Side-chain variants of a minibinder against a Gemella UPF0122 protein

The target was the UPF0122 protein HMPREF1983_00499 from Gemella, or possibly one domain of it. Its site was mostly helical, with some loop, and presented a mixture of aliphatic, aromatic, polar and acidic side chains.

Target sequence: MEIEKIIQITQLYDFYSELLSEKQKQYLNDYFFYDLSLTEISENYSISKQAVSNNIKRTVAELEQFEEKLNLIKLNNERLFLLNEIKKITDNRDILDYIYQLEKLEN

Starting binder, a helical design of 78 residues: PSRREEARRALLSALETLRELRDEAERRGHERPRRKFQMLVDYMEEMAGNEAAFDDPDYVFRVAKYTLKLASYILASA

Modelled complex:
């Protein structure tokens, strides 16, 4: 569960981090990616542990709301699924070339 | 190759990369990244040994991709 949650947050961050403030990105990186404790983060930035905890909770909730409203992850998964289904039914090199170009548009 | 086999190859490739990152973090004495990469390695090894995980190859692809993304963010933080 813990590792699965971190992977989920990494995916949300990859799609939506540009919508976060620098402080939100920094605390989230320190906590989920660099594995600093709330105490270590609070000491590094000279703020209360509760303020760090509250910022992180709000940031995660905002990331989840971005996906709920925008569906970029869902749409990306659907796009990749359909592109792979098309690959299964064609040997046409021109079509495959367009598929590879479409795969590059996000990733 | 089947979608299942492609997912297995993606997972094993990501696992190899994570092992290399863990070993490099160890050589440099970077204990926090080393522990985090080891946790990812353990998770990926468990998934690789679970044949049932490959019944959902799209999920396996996502795990492989986003563990590598996580690794990149860990390195950017160091």
């Amino acid at each position: 569960m813990e590792i699965e949650k971190i992977i989920q947050i990494t995916q949300l961050y990859d799609f939506y981090s540009e919508l976060l403030s620098e402080k939100q990105k920094q605390y989230l990186n320190d906590y989920f990616f660099y594995d600093l404790s709330l105490t270590e983060i609070s000491e590094n930035y000279s703020i209360s542990k509760q303020a760090v905890s509250n910022n992180i909770k709000r940031t995660v909730a905002e990331l989840e709301q971005f996906e709920e409203k925008l569906n970029l992850i869902k749409l990306n998964n659907e796009r990749l699924f359909l592109l792979n289904e098309i690959k299964k039914i064609t040997d046409n090199r021109d079509i495959l070339d367009y598929i590879y170009q479409l795969e590059k548009l996000e990733n | 190759p089947s979608r299942r086999e492609e997912a297995r190859r993606a997972l094993l490739s990501a696992l190899e990369t994570l092992r290399e990152l863990r070993d490099e973090a160890e050589r440099r004495g970077h204990e926090r990244p080393r522990r985090k990469f080891q946790m990812l390695v353990d998770y990926m090894e468990e998934m690789a040994g679970n044949e049932a995980a490959f019944d959902d190859p799209d999920y396996v692809f996502r795990v492989a991709k986003y563990t590598l993304k996580l690794a990149s963010y860990i390195l950017a933080s160091a």

Every structure and outcome here was computed, so the rankings describe how good an interface looked in prediction and rest on no experiment. The starting binder met the target mainly through its second and fourth helices. Each trial mutated the incumbent, meaning the best design so far, and was compared with it.

Trial 1 made p.Arg32Gln in the binder's second helix. The arginine had rested against target Tyr34 and Leu36, hydrogen-bonded to the backbone of Asp35 and formed a salt bridge with Glu40. The variant ranked far lower and was set aside. It could not be placed reliably on the target. Glutamine is shorter and neutral, so it probably lacked the reach and charge that this acidic patch favored.

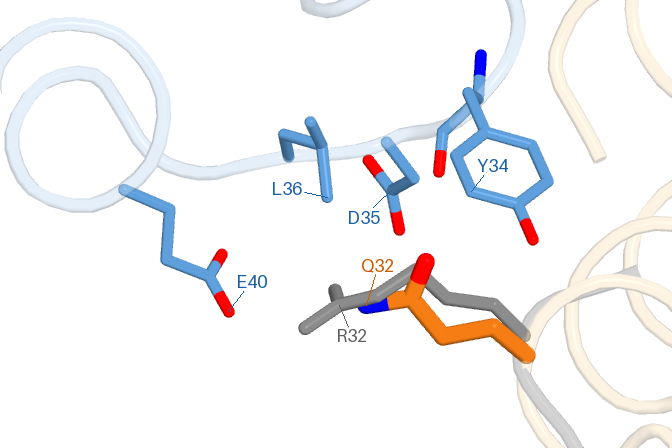
The p.Arg32Gln variant is laid onto the earlier design's pose, with the old side chain gray, the new one orange and target Tyr34, Asp35, Leu36 and Glu40 blue. The close-ups each come from a single predicted structure, whose polar contacts are dashed; the text follows the consensus of the predictions, so the two can differ.

Trial 2 combined p.Leu70Ala and p.Ser77Ala in the fourth helix. The leucine had sat among target Ile6, Thr10 and Phe33, and the serine against target Tyr34. Predicted affinity decreased sharply, and no dependable binding arrangement emerged. Alanine at position 70 may have left a hollow in a largely nonpolar patch, although the trial did not separate the mutations.

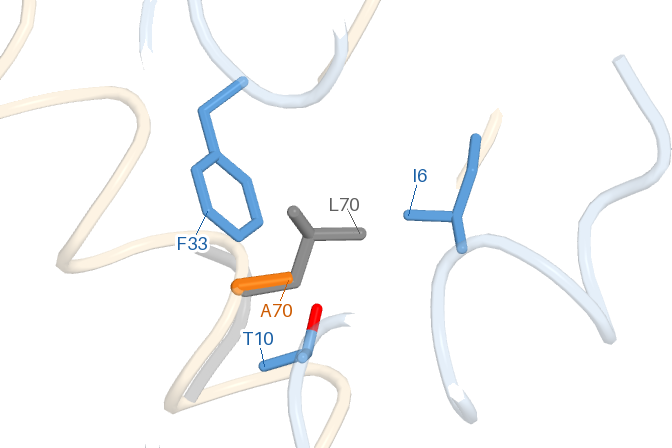
Binder p.Leu70Ala is shown with target Ile6, Thr10 and Phe33.

Trial 3 paired p.Pro33Ile with p.Leu70Lys. The proline, in the second helix, had touched target Tyr34, while the leucine had covered target Ile6, Thr10 and Phe33. This variant scored far below the incumbent, with its position on the target uncertain. Burying a lysine without an acidic partner is costly and could explain the result, but losing the proline may also have mattered.

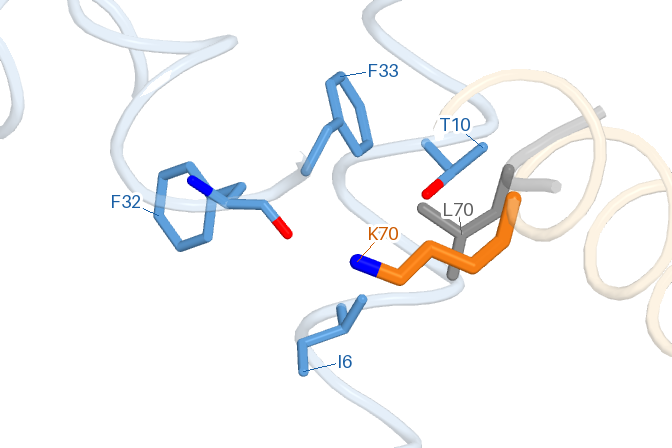
Binder p.Leu70Lys appears beside target Ile6, Thr10, Phe32 and Phe33.

Trial 4 introduced p.Leu40Ile in the second helix, where the leucine had leaned on target Ile3. The variant outperformed the starting design in silico and became the incumbent. The isoleucine only grazed target Ile3, and binder Met39 lost its contact with that residue, so the contacts did not explain the gain.

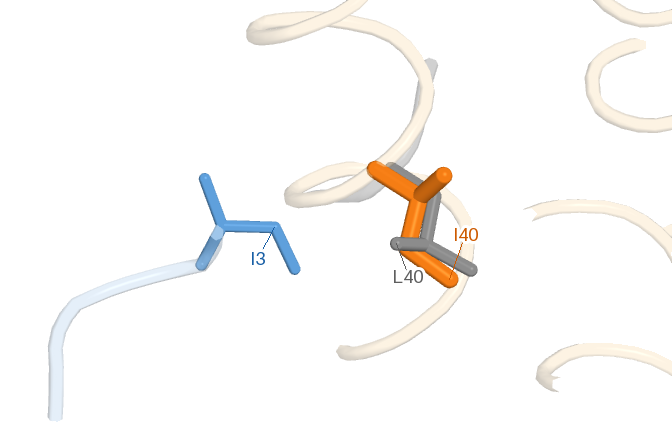
Binder p.Leu40Ile is shown with target Ile3.

Trial 5 made p.Tyr43Ile, further along the second helix. The tyrosine had lain across target Ile3, Glu4 and Ile7, with a hydrogen bond to Glu4. The result was a much poorer predicted binder, for which no trustworthy complex was obtained. Isoleucine has neither a broad ring nor a hydroxyl, which suggested that hydrophobicity alone was insufficient here.

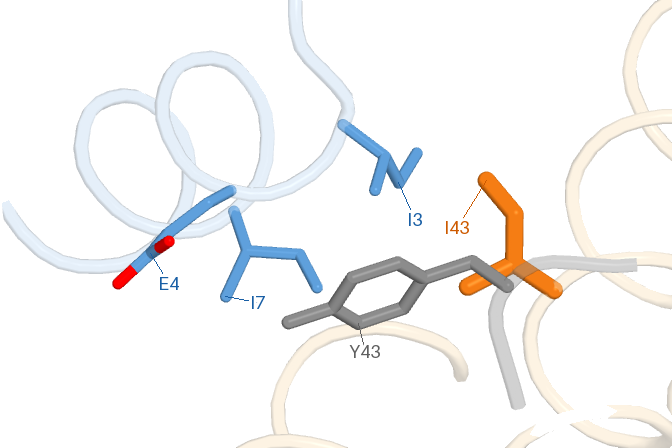
Target Ile3, Glu4 and Ile7 are drawn around binder p.Tyr43Ile.

Trial 6 made p.Arg32Glu, replacing the arginine that had engaged target Tyr34, Asp35, Leu36 and Glu40. It underperformed heavily in silico, and its placement was unreliable. The likely reason was that a negative side chain faced an acidic patch, turning attraction into repulsion.

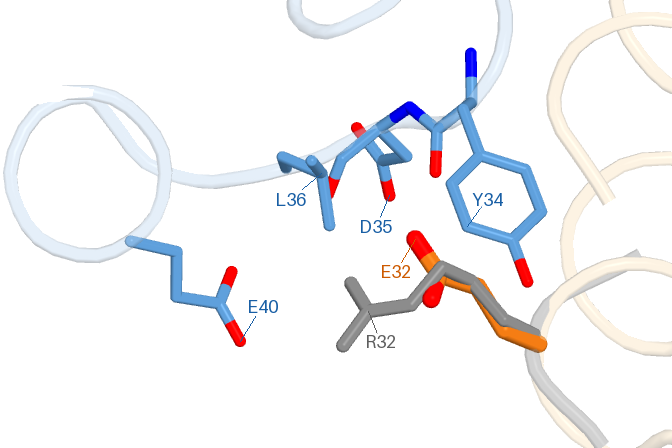
The p.Arg32Glu variant is laid onto the earlier design's pose, beside target Tyr34, Asp35, Leu36 and Glu40.

Trial 7 made p.Leu70Val, shortening the side chain that had met target Ile6, Thr10 and Phe33. The variant ranked lower. Valine reached the same residues, but the surroundings changed. Binder Tyr43 lost its hydrogen bond to target Glu4 and its contact with Ile7, while binder Met39 and Val63 picked up target Ile3 and Ile7, respectively. The helices may have settled differently to accommodate the smaller residue.

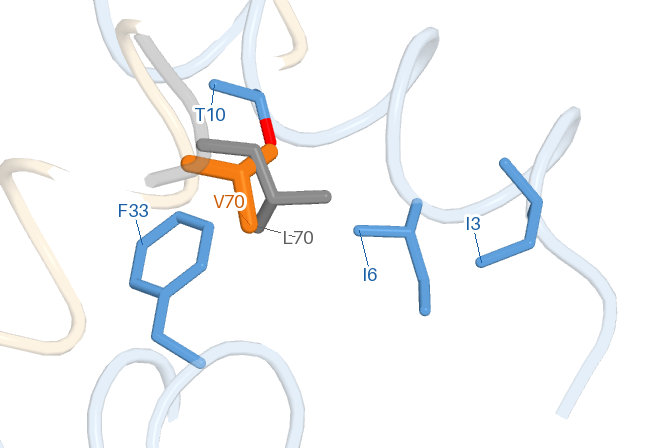
Binder p.Leu70Val is shown with target Ile3, Ile6, Thr10 and Phe33.

Trial 8 combined p.Pro33Met and p.Tyr66Thr. The proline had adjoined target Tyr34, and the tyrosine, in the fourth helix, had spanned target Thr10, Gln11 and Asp14. Predicted affinity decreased. The methionine found no lasting partner, while the threonine touched target Ile7, Thr10 and Gln11 but missed Asp14. Among other shifts, binder Thr67 left target Ile7, and binder Tyr43 lost its hydrogen bond to target Glu4. Removing either ring could have loosened the fit.

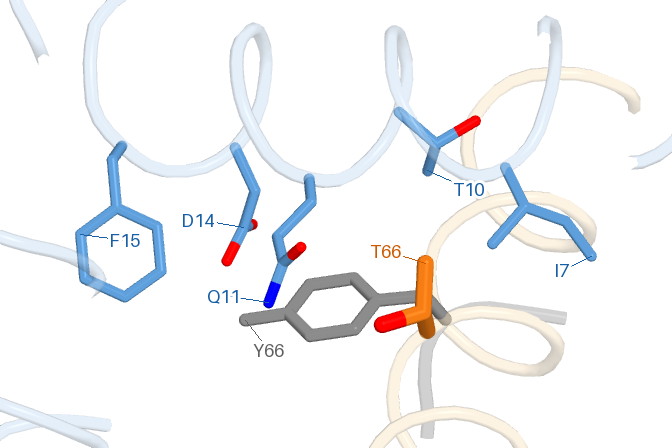
Binder p.Tyr66Thr appears with target Ile7, Thr10, Gln11, Asp14 and Phe15.

Trial 9 made p.Ser77Arg at the end of the fourth helix, where the serine had touched target Tyr34. The variant scored far above the incumbent and replaced it, carrying p.Leu40Ile along. Arginine kept the contact with Tyr34 and added a salt bridge to target Asp30; elsewhere, binder Arg62 settled against target Gln11. The long side chain at position 77 probably served a double purpose, with its stem against the aromatic residue and its charged tip at a carboxylate beyond serine's reach.

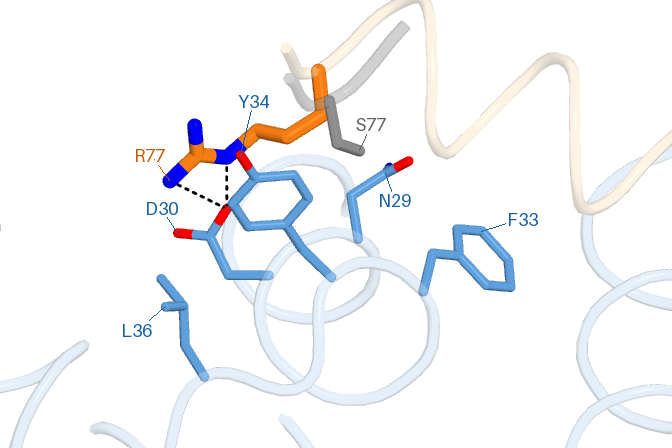
Binder p.Ser77Arg is shown with target Asn29, Asp30, Phe33, Tyr34 and Leu36.

Trial 10 paired p.Lys36Met with p.Lys65Glu. Binder Lys36, in the second helix, had hydrogen-bonded to the backbone of target Phe32, lain against Phe33 and Asp35, and formed a salt bridge with Asp35. Binder Lys65, in the fourth, had only brushed target Glu106. The pair ranked far lower. Methionine still touched target Phe33 and Asp35 but made neither polar bond, and the glutamate had no stable partner. Binder Arg62 and Ile74 also lost their packing against target Gln11 and Phe33. Making the binder more negative probably suited this acidic surface poorly, though each mutation's share was unknown.

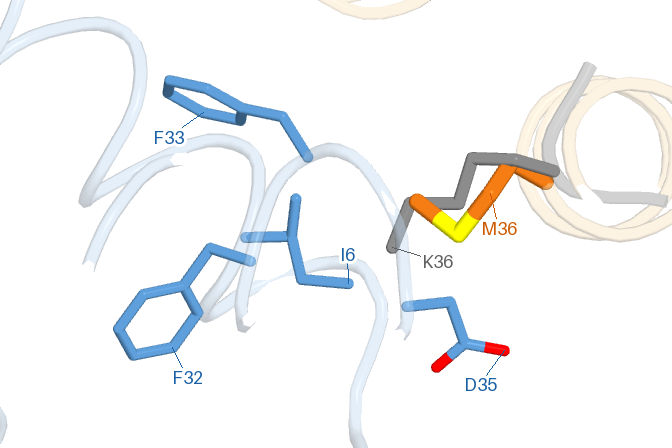
Target Ile6, Phe32, Phe33 and Asp35 are drawn around binder p.Lys36Met.

Trial 11 made p.Arg3Pro in the first helix, where the arginine had touched and hydrogen-bonded to target Asn84. This was a poorer predicted binder. Proline made no persistent contact with the target. The cost may have come from losing that peripheral interaction or from proline's constraint on the helical backbone.

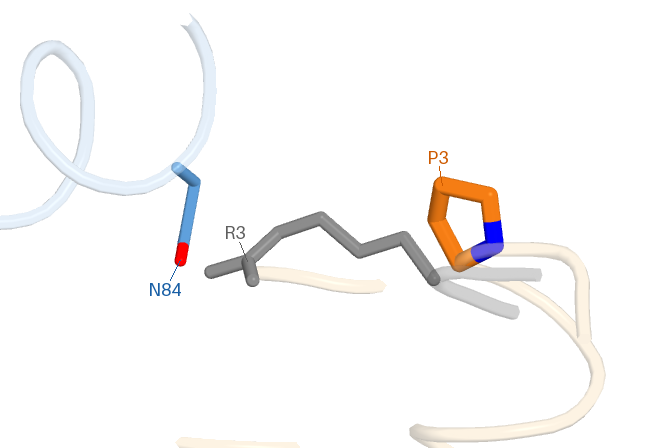
Binder p.Arg3Pro is shown with target Asn84.

Trial 12 combined p.Pro33Ala and p.Thr67Ser, at residues that had rested on target Tyr34 and Ile7, respectively. Predicted affinity decreased greatly. Alanine did not hold on to the target, serine scarcely reached Ile7, and binder Arg62 no longer lay against target Gln11. Both mutations removed carbon from the interface, so poorer nonpolar packing was a plausible cause, at either position or both.

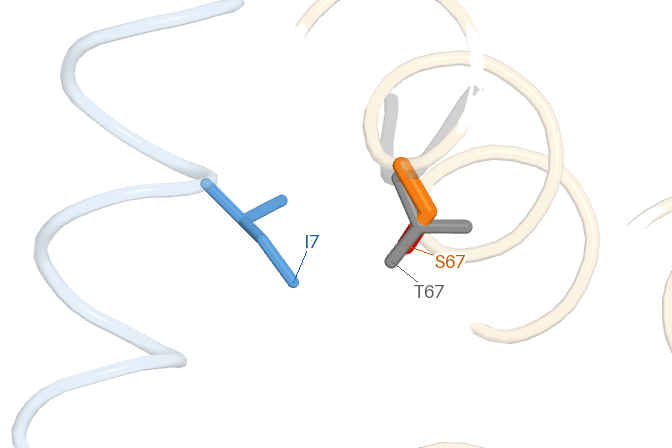
Binder p.Thr67Ser appears beside target Ile7.

Trial 13 made p.Lys36Leu and p.Thr67Ile. The lysine had bonded to target Asp35 and the Phe32 backbone while touching Phe33, and the threonine had met target Ile7. The variant underperformed in silico. Leucine touched target Tyr34 and Asp35 without polar bonds, and isoleucine kept the Ile7 contact. Among other changes, binder Arg35 gained a salt bridge with target Asp35, while binder Tyr73 lost its hydrogen bond to target Asp14. The substitute bridge may have partly offset removal of the lysine, but neither mutation was tested alone.

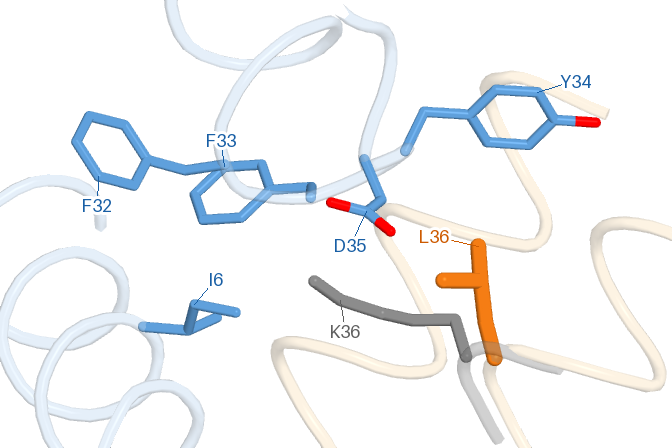
Binder p.Lys36Leu is shown with target Ile6, Phe32, Phe33, Tyr34 and Asp35.

Trial 14 applied p.Arg32Glu to the incumbent that now carried Arg77. Binder Arg32 had retained its contacts with target Tyr34, Asp35, Leu36 and Glu40. The variant scored far below the incumbent. This time the model placed the glutamate close to the like-charged target Asp35, and binder Pro33, Lys36 and Arg62 lost packing against target Tyr34, Phe33 and Gln11, respectively. That supported repulsion as part of the explanation.

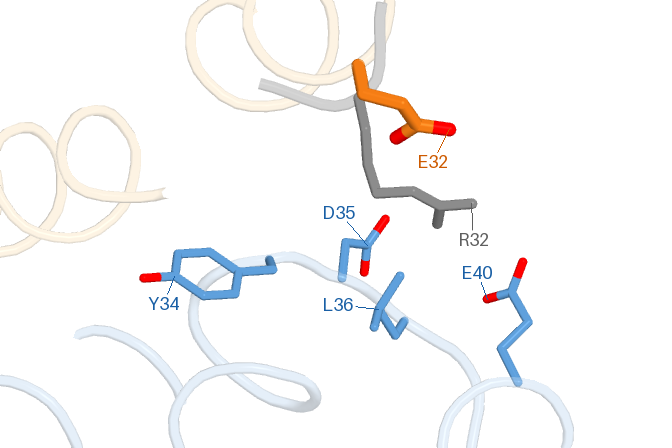
Target Tyr34, Asp35, Leu36 and Glu40 are drawn around binder p.Arg32Glu.

Trial 15 combined p.Arg32Gln and p.Leu70Ile. The arginine had reached across target Tyr34, Asp35 and Leu36 to Glu40, and the leucine had contacted target Ile6, Thr10 and Phe33. The design ranked much lower. Glutamine touched target Tyr34 and hydrogen-bonded to its backbone, but the salt bridge was gone. Isoleucine kept leucine's partners and added target Ile7, which binder Tyr43 and Thr67 lost. Given trial 1, the glutamine could have accounted for much of the fall, leaving the isoleucine's effect unresolved.

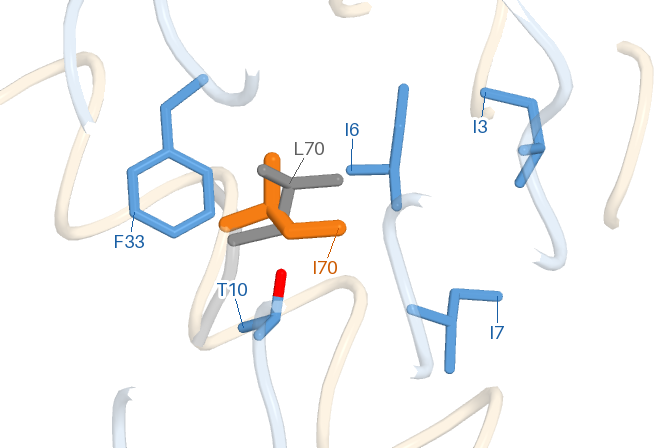
Binder p.Leu70Ile appears with target Ile3, Ile6, Ile7, Thr10 and Phe33.

Trial 16 made p.Arg62Lys and p.Ile74Thr, both in the fourth helix. The arginine had touched and hydrogen-bonded to target Gln11, and the isoleucine had rested on target Phe33. Predicted affinity increased, and both mutations passed into the new incumbent. Lysine kept the Gln11 interactions and added a hydrogen bond to target Gln8. Threonine hydrogen-bonded to the backbone of target Phe33, and binder Ala78 came against target Tyr34. Either new hydrogen bond might have helped, so the credit belonged to the pair.

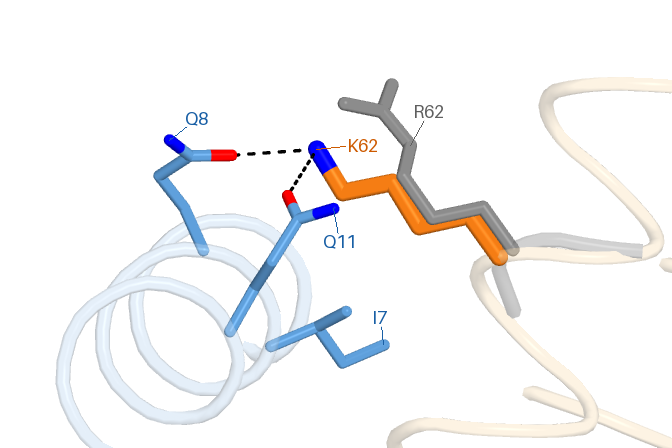
Binder p.Arg62Lys is shown with target Ile7, Gln8 and Gln11.

Trial 17 paired p.Arg3Asn with p.Ala78Met. The arginine had by now only skimmed target Asn84, and the alanine, just beyond the fourth helix, had touched target Tyr34. The variant ranked about level with the incumbent, which was retained. Asparagine had no consistent contact, and methionine met the same tyrosine as alanine had. Both ends of the binder seemed to tolerate these changes, unless opposing effects cancelled.

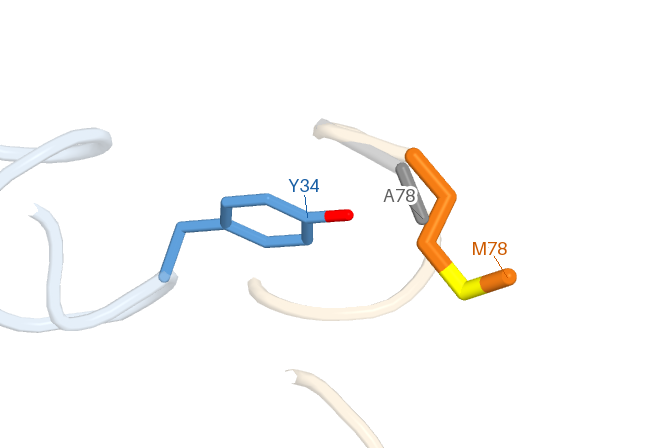
Binder p.Ala78Met appears beside target Tyr34.

Trial 18 combined p.Pro33Phe and p.Thr74Pro. The original proline had contacted target Tyr34, and the threonine had bonded to the backbone of target Phe33. The variant was a far poorer predicted binder. The phenylalanine still touched target Tyr34, while the new proline met target Phe33 and Tyr34 without the hydrogen bond. Binder Lys36 lost its salt bridge to target Asp35, and binder Arg32 shifted its packing from target Tyr34 to Asp35. A bulky ring may have displaced these neighbors, or proline may have distorted the fourth helix.

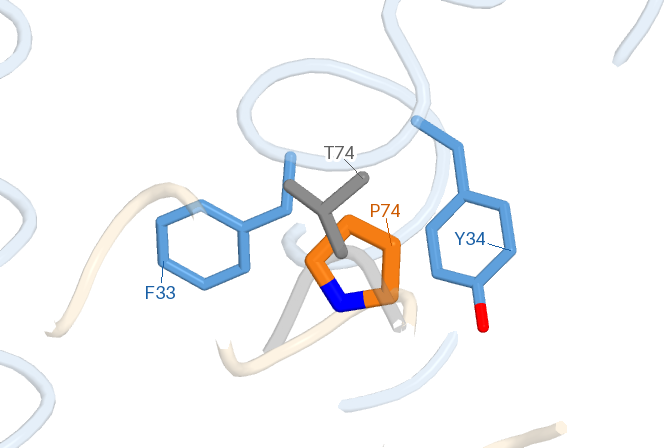
Binder p.Thr74Pro is shown with target Phe33 and Tyr34.

The best design overall was the incumbent from trial 16, carrying p.Leu40Ile, p.Arg62Lys, p.Ile74Thr and p.Ser77Arg. It ranked far higher than the start, and its interface was predicted with confidence.

Final binder sequence: PSRREEARRALLSALETLRELRDEAERRGHERPRRKFQMIVDYMEEMAGNEAAFDDPDYVFKVAKYTLKLASYTLARA

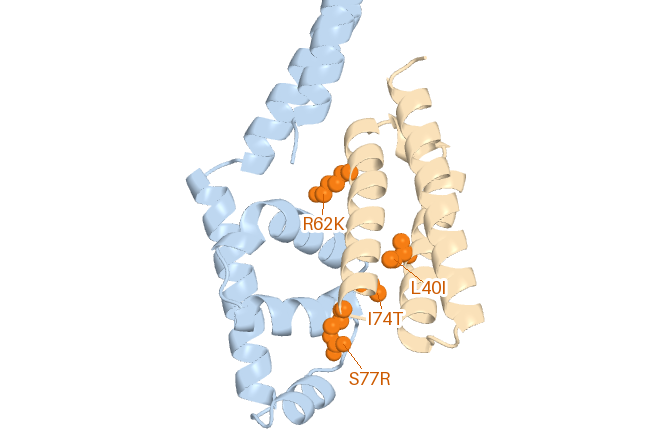
The whole final complex is shown with the target pale blue, the binder pale orange and the side chains that differ from the start as orange spheres.

The predictions favored a binder with a closely fitted nonpolar center and long positive side chains around it. The clearest evidence supported arginine at binder position 32, facing target Glu40, and at 77, facing target Asp30. In the center, single mutations supported leucine at 70, against target Ile6 and Phe33, and tyrosine at 43, across target Ile3, Glu4 and Ile7. Isoleucine was preferred to leucine at 40, for no evident reason.

With less certainty, because they changed in pairs, the predictions favored binder Lys36 at target Asp35, binder Pro33, Tyr66 and Thr67 for packing, and binder Lys62 and Thr74 for hydrogen bonds. Binder Lys69 and Tyr73 engaged target Asp14 but were never varied. The changes to avoid, by these predictions, were neutralizing or reversing the positive charges near target Asp35 and Glu40, shrinking the central side chains and, more tentatively, putting a charge at binder position 70 or a proline into the first or fourth helix.